# Fitting a minibinder to a Sphingomonadaceae phosphoesterase

A valine set among charged neighbours on a strand marks this site on a putative phosphoesterase or phosphohydrolase from Sphingomonadaceae. Facing it is a helical minibinder of 84 residues. Every structure and every shift in binding described here is computed rather than measured.

Target sequence: MAIHFVADLNFDGNSVRHAHPHGFDHIREMGRRICEVWRARVAADDTVWILGNVGNPVHLAGLPGTKHLVRGTSDPQAWNCLTTRRYASVCDRRVLETPEGTFFLTNDPAAAPEDMRVLHGSARAGWSHPDHVCVSVDRTGWGPISLESILGGSMDVRQAA

Starting binder: MKVSKETLKEVKKLVKKVVKRLFKEYEKSGETKEQLRRKVYKEVKELVKKYVKENGLEIHEEEIAQEALIFAFSFLFKLRKKAQ

This is the structural model for those sequences.
């Protein structure tokens, strides 16, 4: 059983249907790619921590793994998220203990306590901190990434695919 | 349904005592920062489990635990900075 992280799925995103067909097609293509990569990486008995900004959660249906949500700014209130029945838990912040150590999980890294290892979603431009790792889909190769891969430094090689 | 401010304040007082003790032990040991974090995590979770059982708050255990943990690590940072 592995633990995976991902953020900023933005399924069915902020496409302006009346503005530009290219933007809409891009969003749907991104969603399909995320699901493809998810199925390739995540086993049925794995756990996935989603660090916010899910978009339309219907697309999580049928994806493998036990899913936990750490809400981002565009996610509904926790009770709304729970009624979708897509998540085993929903929270705004999480201190997570793993065999590899203790991590703080958040969408926005500015909200993290000082002096912790942090896994997070999209940060403001120019955000950099040696103990922070961004797991937004564009940084992880368009799907969940295992804690083992994060600790082994495999994030940068994802972009070669 | 919601955890009161008074409950969180009481739990945070208990958390302070645990974190202070663990930090003092850490200063005298060869433990790494990660080993200290693991101890803090474990002991705060145990403290919260006991607290909610004693106060009939089991339905709120995870919520209280996360608030306690966040406070614990923020407080730990302040202790480490002050000892600098």
């Amino acid at each position: 059983m592995a633990i995976h992280f991902v953020a900023d799925l933005n399924f069915d995103g902020n496409s302006v249907r009346h503005a530009h067909p290219h933007g809409f097609d891009h969003i749907r293509e991104m969603g399909r790619r995320i699901c493809e990569v998810w199925r390739a990486r995540v086993a049925a008995d794995d756990t996935v921590w989603i660090l916010g900004n899910v978009g339309n959660p219907v697309h999580l249906a049928g994806l493998p793994g036990t899913k936990h949500l750490v809400r981002g700014t565009s996610d509904p209130q926790a009770w709304n998220c729970l009624t979708t029945r897509r998540y085993a838990s929903v929270c705004d912040r999480r201190v997570l203990e793993t065999p590899e150590g203790t991590f703080f999980l958040t969408n926005d890294p500015a909200a993290a306590p000082e002096d912790m290892r942090v896994l997070h979603g999209s940060a403001r431009a120019g955000w950099s901190h040696p103990d922070h790792v961004c797991v937004s889909v564009d940084r992880t190769g368009w799907g969940p990434i295992s804690l083992e891969s994060i600790l082994g430094g495999s994030m940068d090689v994802r972009q070669a695919a | 349904m919601k955890v009161s401010k008074e409950t969180l304040k009481e739990v945070k007082k208990l958390v302070k005592k645990v974190v202070k003790r663990l930090f003092k032990e850490y200063e005298k040991s060869g433990e790494t920062k990660e080993q200290l974090r693991r101890k803090v995590y474990k002991e705060v979770k145990e403290l919260v489990k006991k607290y909610v059982k004693e106060n009939g708050l089991e339905i709120h255990e995870e919520e209280i635990a996360q608030e306690a943990l966040i406070f614990a690590f923020s407080f730990l940072f302040k202790l480490r900075k002050k000892a600098q």

That valine, the target's V95, meets the binder's Y41 from helix 2 and Q66, L69 and F73 from helix 3. The target's R93 and R94 pair with binder glutamates, while its acidic E97 and D115 pair with basic binder side chains. The starting binder is our first lead.

## 1. Y41R+E67R+R80K

Is Y41R+E67R+R80K a good idea or a bad one for binding? A bad one: predicted binding drops sharply, and the starting binder stays.

In that design, Y41 lies against the target's V95 and E97, E67 pairs with its R93, and R80 with its D115. The mutant cannot be placed reliably. Losing an aromatic ring beside valine and facing R93 with another arginine could both hurt, but no single change can be blamed.

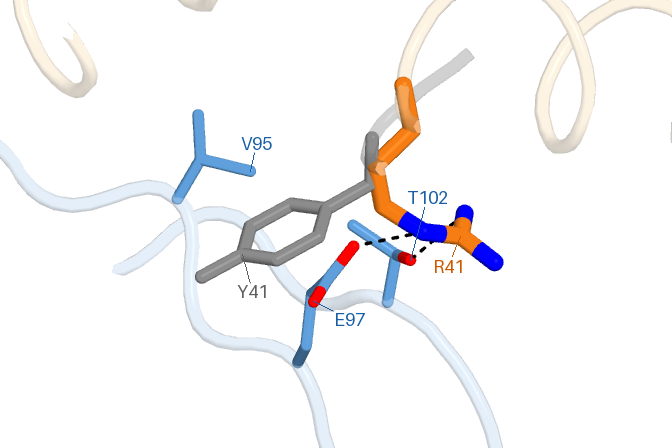
Y41R beside target V95, E97 and T102, with the old side chain gray, the new one orange and target residues blue. Here and below, any dashes link polar atoms that lie close in one sampled model; the text follows the consensus of the predictions, so the two can differ.

## 2. E62D+E67D

How would you characterise binding after E62D+E67D? It is predicted to improve, and this mutant becomes the current lead.

Both helix 3 acids shorten by one carbon and keep their salt bridges, D62 to the target's R94 and D67 to its R93, although position 62 stops packing against R94. Aspartate has less flexibility to lose on pairing, which may help.

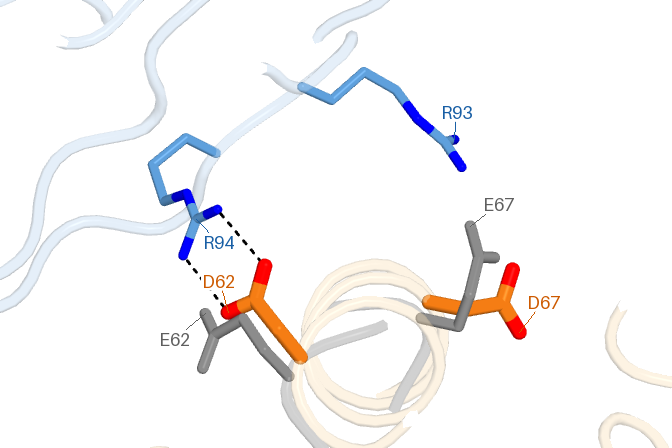
E62D+E67D with target R93 and R94.

## 3. Q66N+F73V

Is the binder improved by Q66N+F73V? It appears not; modelled binding worsens, and neither change is kept.

Like Q66, N66 rests against the target's R94 and hydrogen-bonds to the V95 backbone, and it adds a bond to the R93 backbone. The smaller V73 keeps target M116 and gains P113, but gives up V95 and T102. Binder E34 also loses its salt bridge to target R117. Thinner hydrophobic coverage may outweigh the added bond.

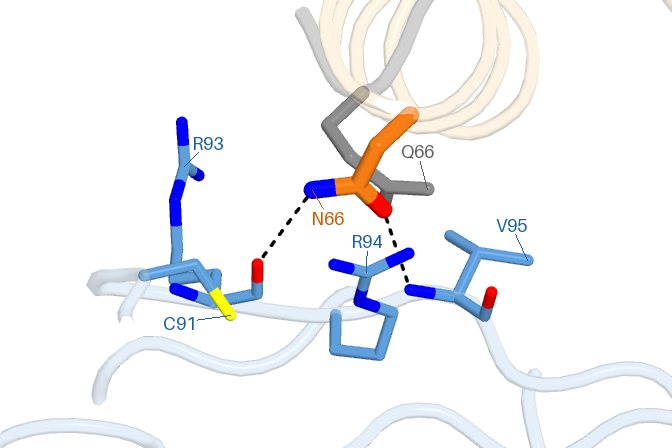
Q66N with target R93, R94 and V95.

## 4. D62F+Q66K+F73L

What about D62F+Q66K+F73L, good idea or bad? Bad; computed binding falls far below the current lead's.

No dependable pose emerges. The changes remove the acid paired with target R94, the amide bonded to the V95 backbone and the ring covering V95, T102 and M116. Any of these losses could matter.

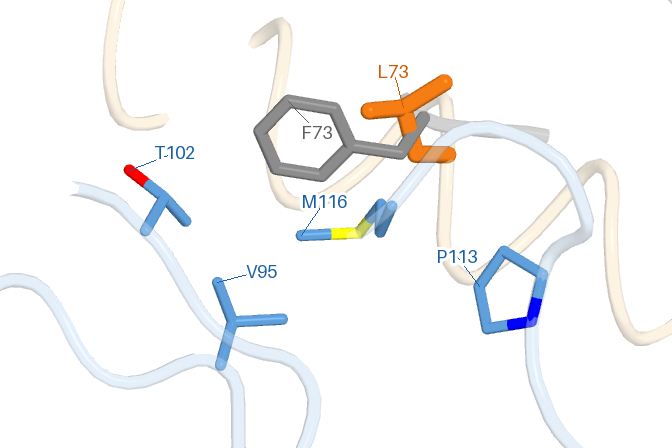
F73L with target V95, T102, P113 and M116.

## 5. Q66M+I70K

What does Q66M+I70K do to binding? It is predicted to impair it severely, so the current lead stands.

The mutant's placement is uncertain, leaving only inference. Methionine cannot replace Q66's hydrogen bond to the target backbone. Lysine brings positive charge to where the binder's I70 nestles against the target's R93 and F104, probably a poor setting for it.

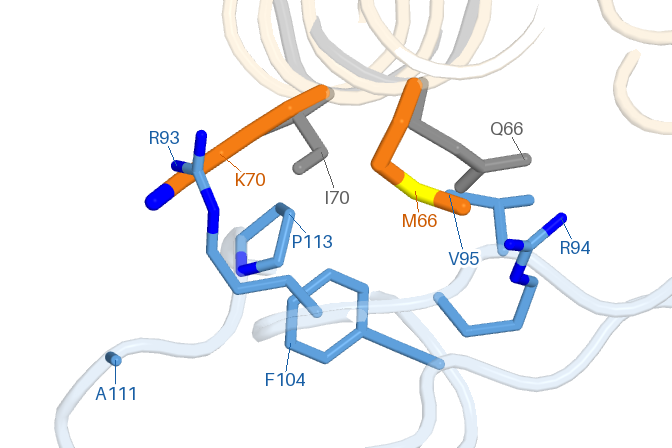
Q66M+I70K laid onto the earlier design's pose, with target R93, R94, V95 and F104.

## 6. D62E

Does D62E improve the binder? Apparently not; predicted binding weakens, and D62 stays.

Either acid forms a salt bridge with the target's R94, so the contacts do not explain the difference. This lone reversal does show that the shorter side chain is favored here, perhaps because it holds its charge in place more firmly.

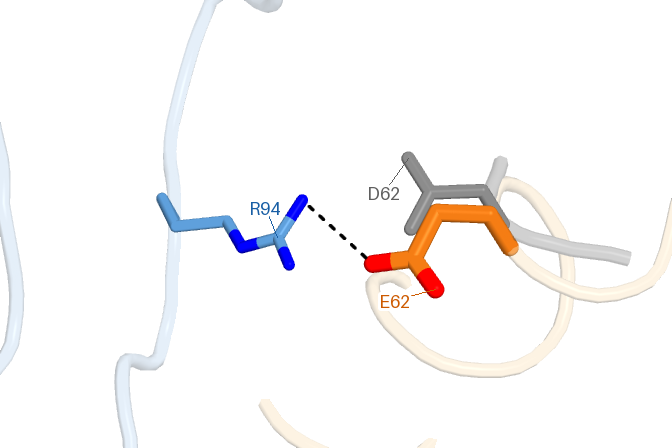
D62E with target R94.

## 7. F73G+R80L

Is F73G+R80L a good move or a bad one? A bad one, set aside after a large fall in expected affinity.

Glycine removes the ring lying on the target's V95, T102 and M116, and leucine cannot reproduce R80's salt bridge to target D115. With no trustworthy pose for the mutant, either loss or both could be responsible.

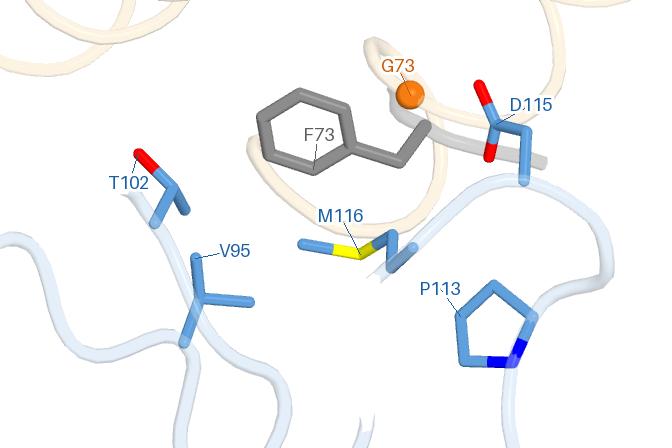
F73G with target V95, T102, P113 and M116.

## 8. Q66K

How does binding fare with Q66K alone? It is greatly impaired in the prediction, and Q66 remains.

Lysine still leans on the target's R94 but loses the hydrogen bond to the V95 backbone. The damage spreads: binder R37 and D62 lose their salt bridges to target D115 and R94, and binder I70 leaves target F104. The missing bond and a positive charge beside two arginines plausibly unsettle the interface.

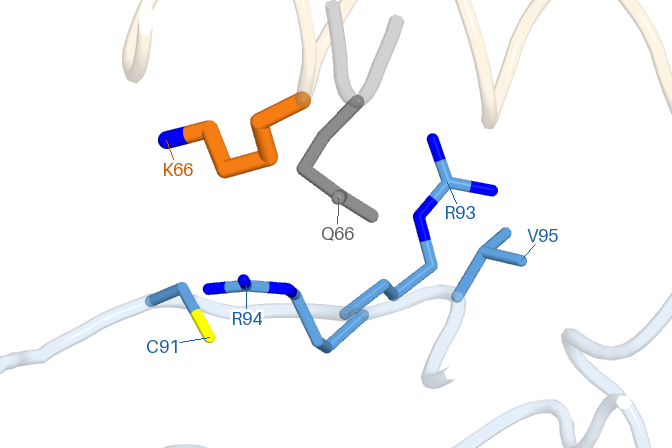
Q66K with target R93, R94 and V95.

## 9. Q66W

Is the binder any better with Q66W? It appears not; computed binding is far worse, and the change is dropped.

Glutamine fits against the target's R94 while bonding to the strand's backbone, whereas the tryptophan mutant finds no convincing pose. A large, rigid ring probably cannot reproduce that arrangement.

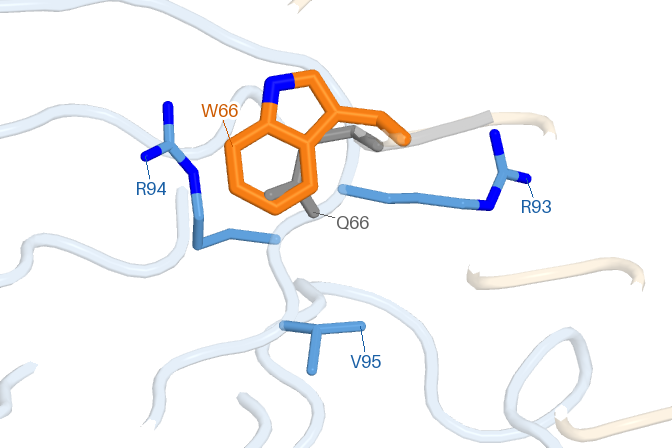
Q66W with target R93, R94 and V95.

## 10. D62W+Q66V

And D62W+Q66V, good idea or bad? Bad; predicted affinity falls steeply, leaving the current lead in place.

No reliable complex is available to inspect. Tryptophan lacks the charge that pairs D62 with target R94, and valine lacks the amide that links Q66 to the target backbone, so two polar links to one strand are likely lost together.

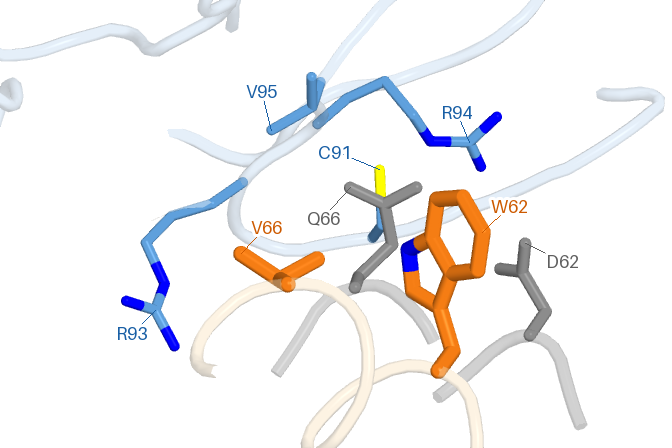
D62W+Q66V with target R93, R94 and V95.

## 11. E27K+F77M

How would you describe binding after E27K+F77M? It is modelled as weaker, so neither change carries forward.

Position 27, on binder helix 1, has no lasting contact with the target before or after. M77 lies against the target's E114 and D115, as F77 does. These contacts leave the decline unexplained.

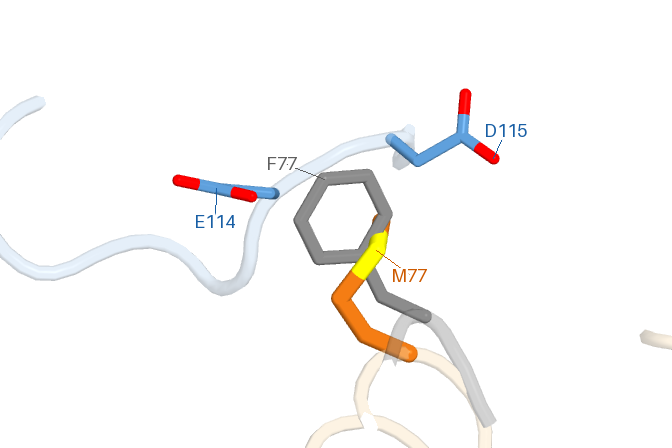
F77M with target E114 and D115.

## 12. E34S+F77S

Does E34S+F77S make a better binder? It seems not; predicted binding worsens, and the current lead holds.

On helix 2, S34 loses both of E34's links, a hydrogen bond to the target's T102 backbone and a salt bridge to its R117. S77 only grazes target E114 and D115, where F77 packs. Binder K81 gains a salt bridge to E114, apparently too little to compensate.

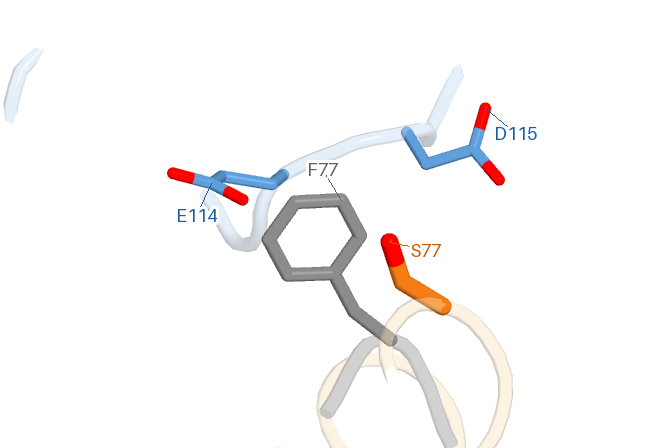
F77S with target E114 and D115.

## 13. I59A+F77G+K81R

Is I59A+F77G+K81R a good idea or a bad one? A good one: predicted affinity rises, and all three changes enter the current lead.

G77 hardly reaches the target's E114, but R81 lies against that residue and forms a salt bridge with it, where K81 has no steady contact in the previous lead. Binder F73 gains target P113, while binder R37 loses its salt bridge to D115. Position 59, in a binder loop, has no regular target partner either way. Removing the ring may let helix 3 settle differently against the target loop, though credit cannot be divided among the changes.

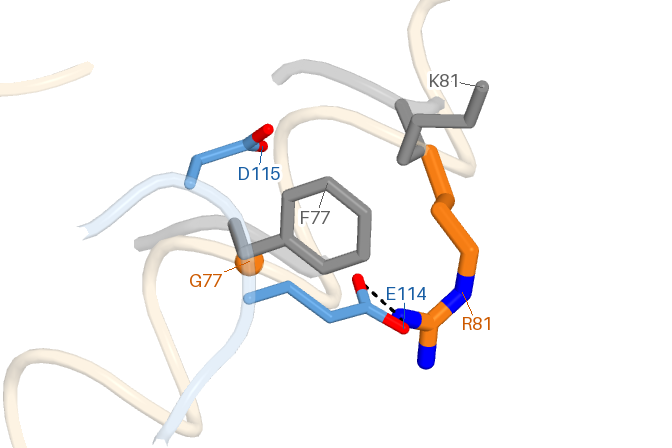
F77G+K81R with target E114 and D115.

## 14. S74F

What is the outcome of S74F? Computed binding improves, and the mutant becomes the current lead.

Serine only brushes the target's P113, whereas phenylalanine packs against both A112 and P113. These nonpolar loop residues suit an aromatic ring, so added hydrophobic contact is the likely reason this single change helps.

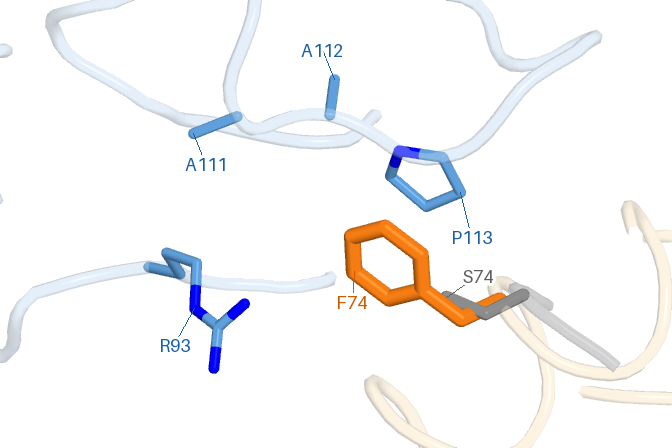
S74F with target A112 and P113.

## 15. E27Q+R38K+R81K

Is the binder improved by E27Q+R38K+R81K? It appears not; predicted binding stays about the same, and the current lead is kept.

K38 retains R38's salt bridge to target E97 and its hydrogen bond to the T98 backbone, but loses P99 and G101. K81 just skims target E114, without R81's salt bridge, and binder position 27 still makes no steady contact. The contacts do not reveal why these losses cost so little.

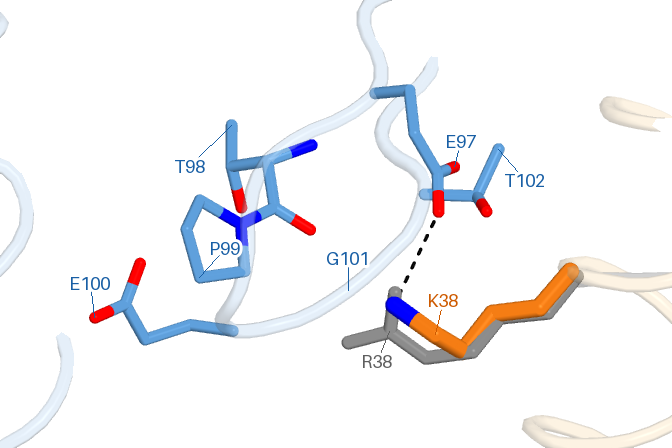
R38K with target E97, T98, P99 and G101.

## 16. F73W+R80D

Is F73W+R80D good or bad for binding? Bad; expected affinity drops a long way, and both changes are discarded.

W73 touches the same target residues as F73: V95, T102, P113 and M116. D80, however, replaces a salt bridge to target D115 with a nearby like charge, and binder R37 loses contact with target M116. Repulsion is the likelier culprit, though tryptophan's bulk may contribute.

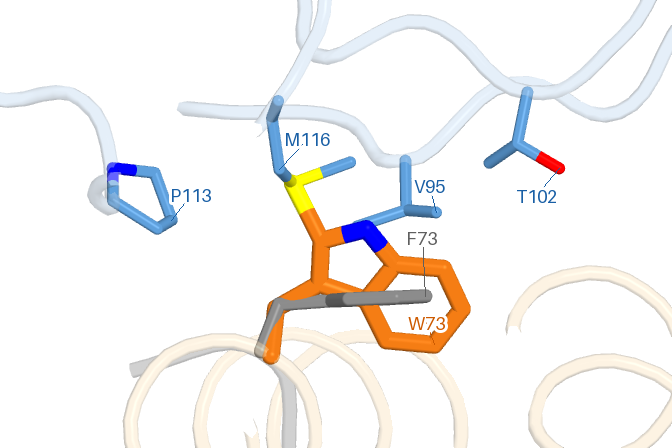
F73W with target V95, T102, P113 and M116.

## What this target wants

The best design is mutant 14, carrying I59A+E62D+E67D+S74F+F77G+K81R. It is predicted to bind far better than the start, with a confidently modelled interface.

Final binder: MKVSKETLKEVKKLVKKVVKRLFKEYEKSGETKEQLRRKVYKEVKELVKKYVKENGLEAHEDEIAQDALIFAFFFLGKLRRKAQ

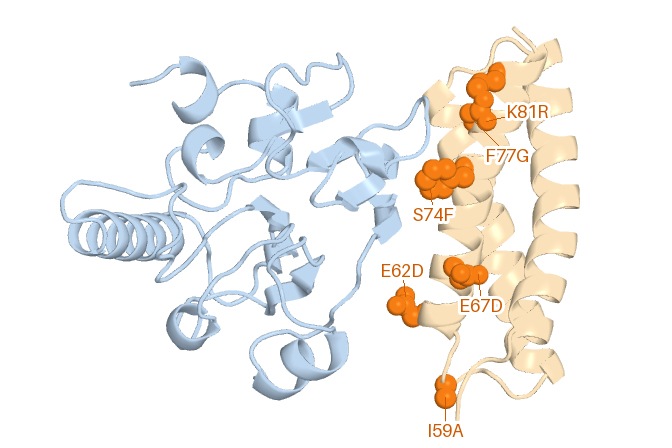
The whole final complex, with the target pale blue, the binder pale orange and side chains that differ from the start as orange spheres.

The predictions favor a hydrophobic centre: binder Y41, L69 and F73 around the target's V95, I70 against its F104, and F74 on its A112 and P113. Along the target strand they favor glutamine at binder position 66, bonded to the V95 backbone, and a short acid at 62 facing R94. Aspartate at 67 accompanies these, though its own contribution is untested.

Around that centre, they favor complementary charges: binder E34 for target R117, a basic residue at 38 for E97, and K33 and R80 for D115. Binder R37 bonds to the D115 backbone. Arginine at 81 pairs with target E114 alongside glycine at 77, although a mutant with lysine at 81 fares similarly.

The predictions argue most directly against lysine or tryptophan at 66 and glutamate at 62. From combined changes, they also caution against shrinking F73, removing the acid at 34, placing positive charge at 67 or 70, and putting an acid at 80.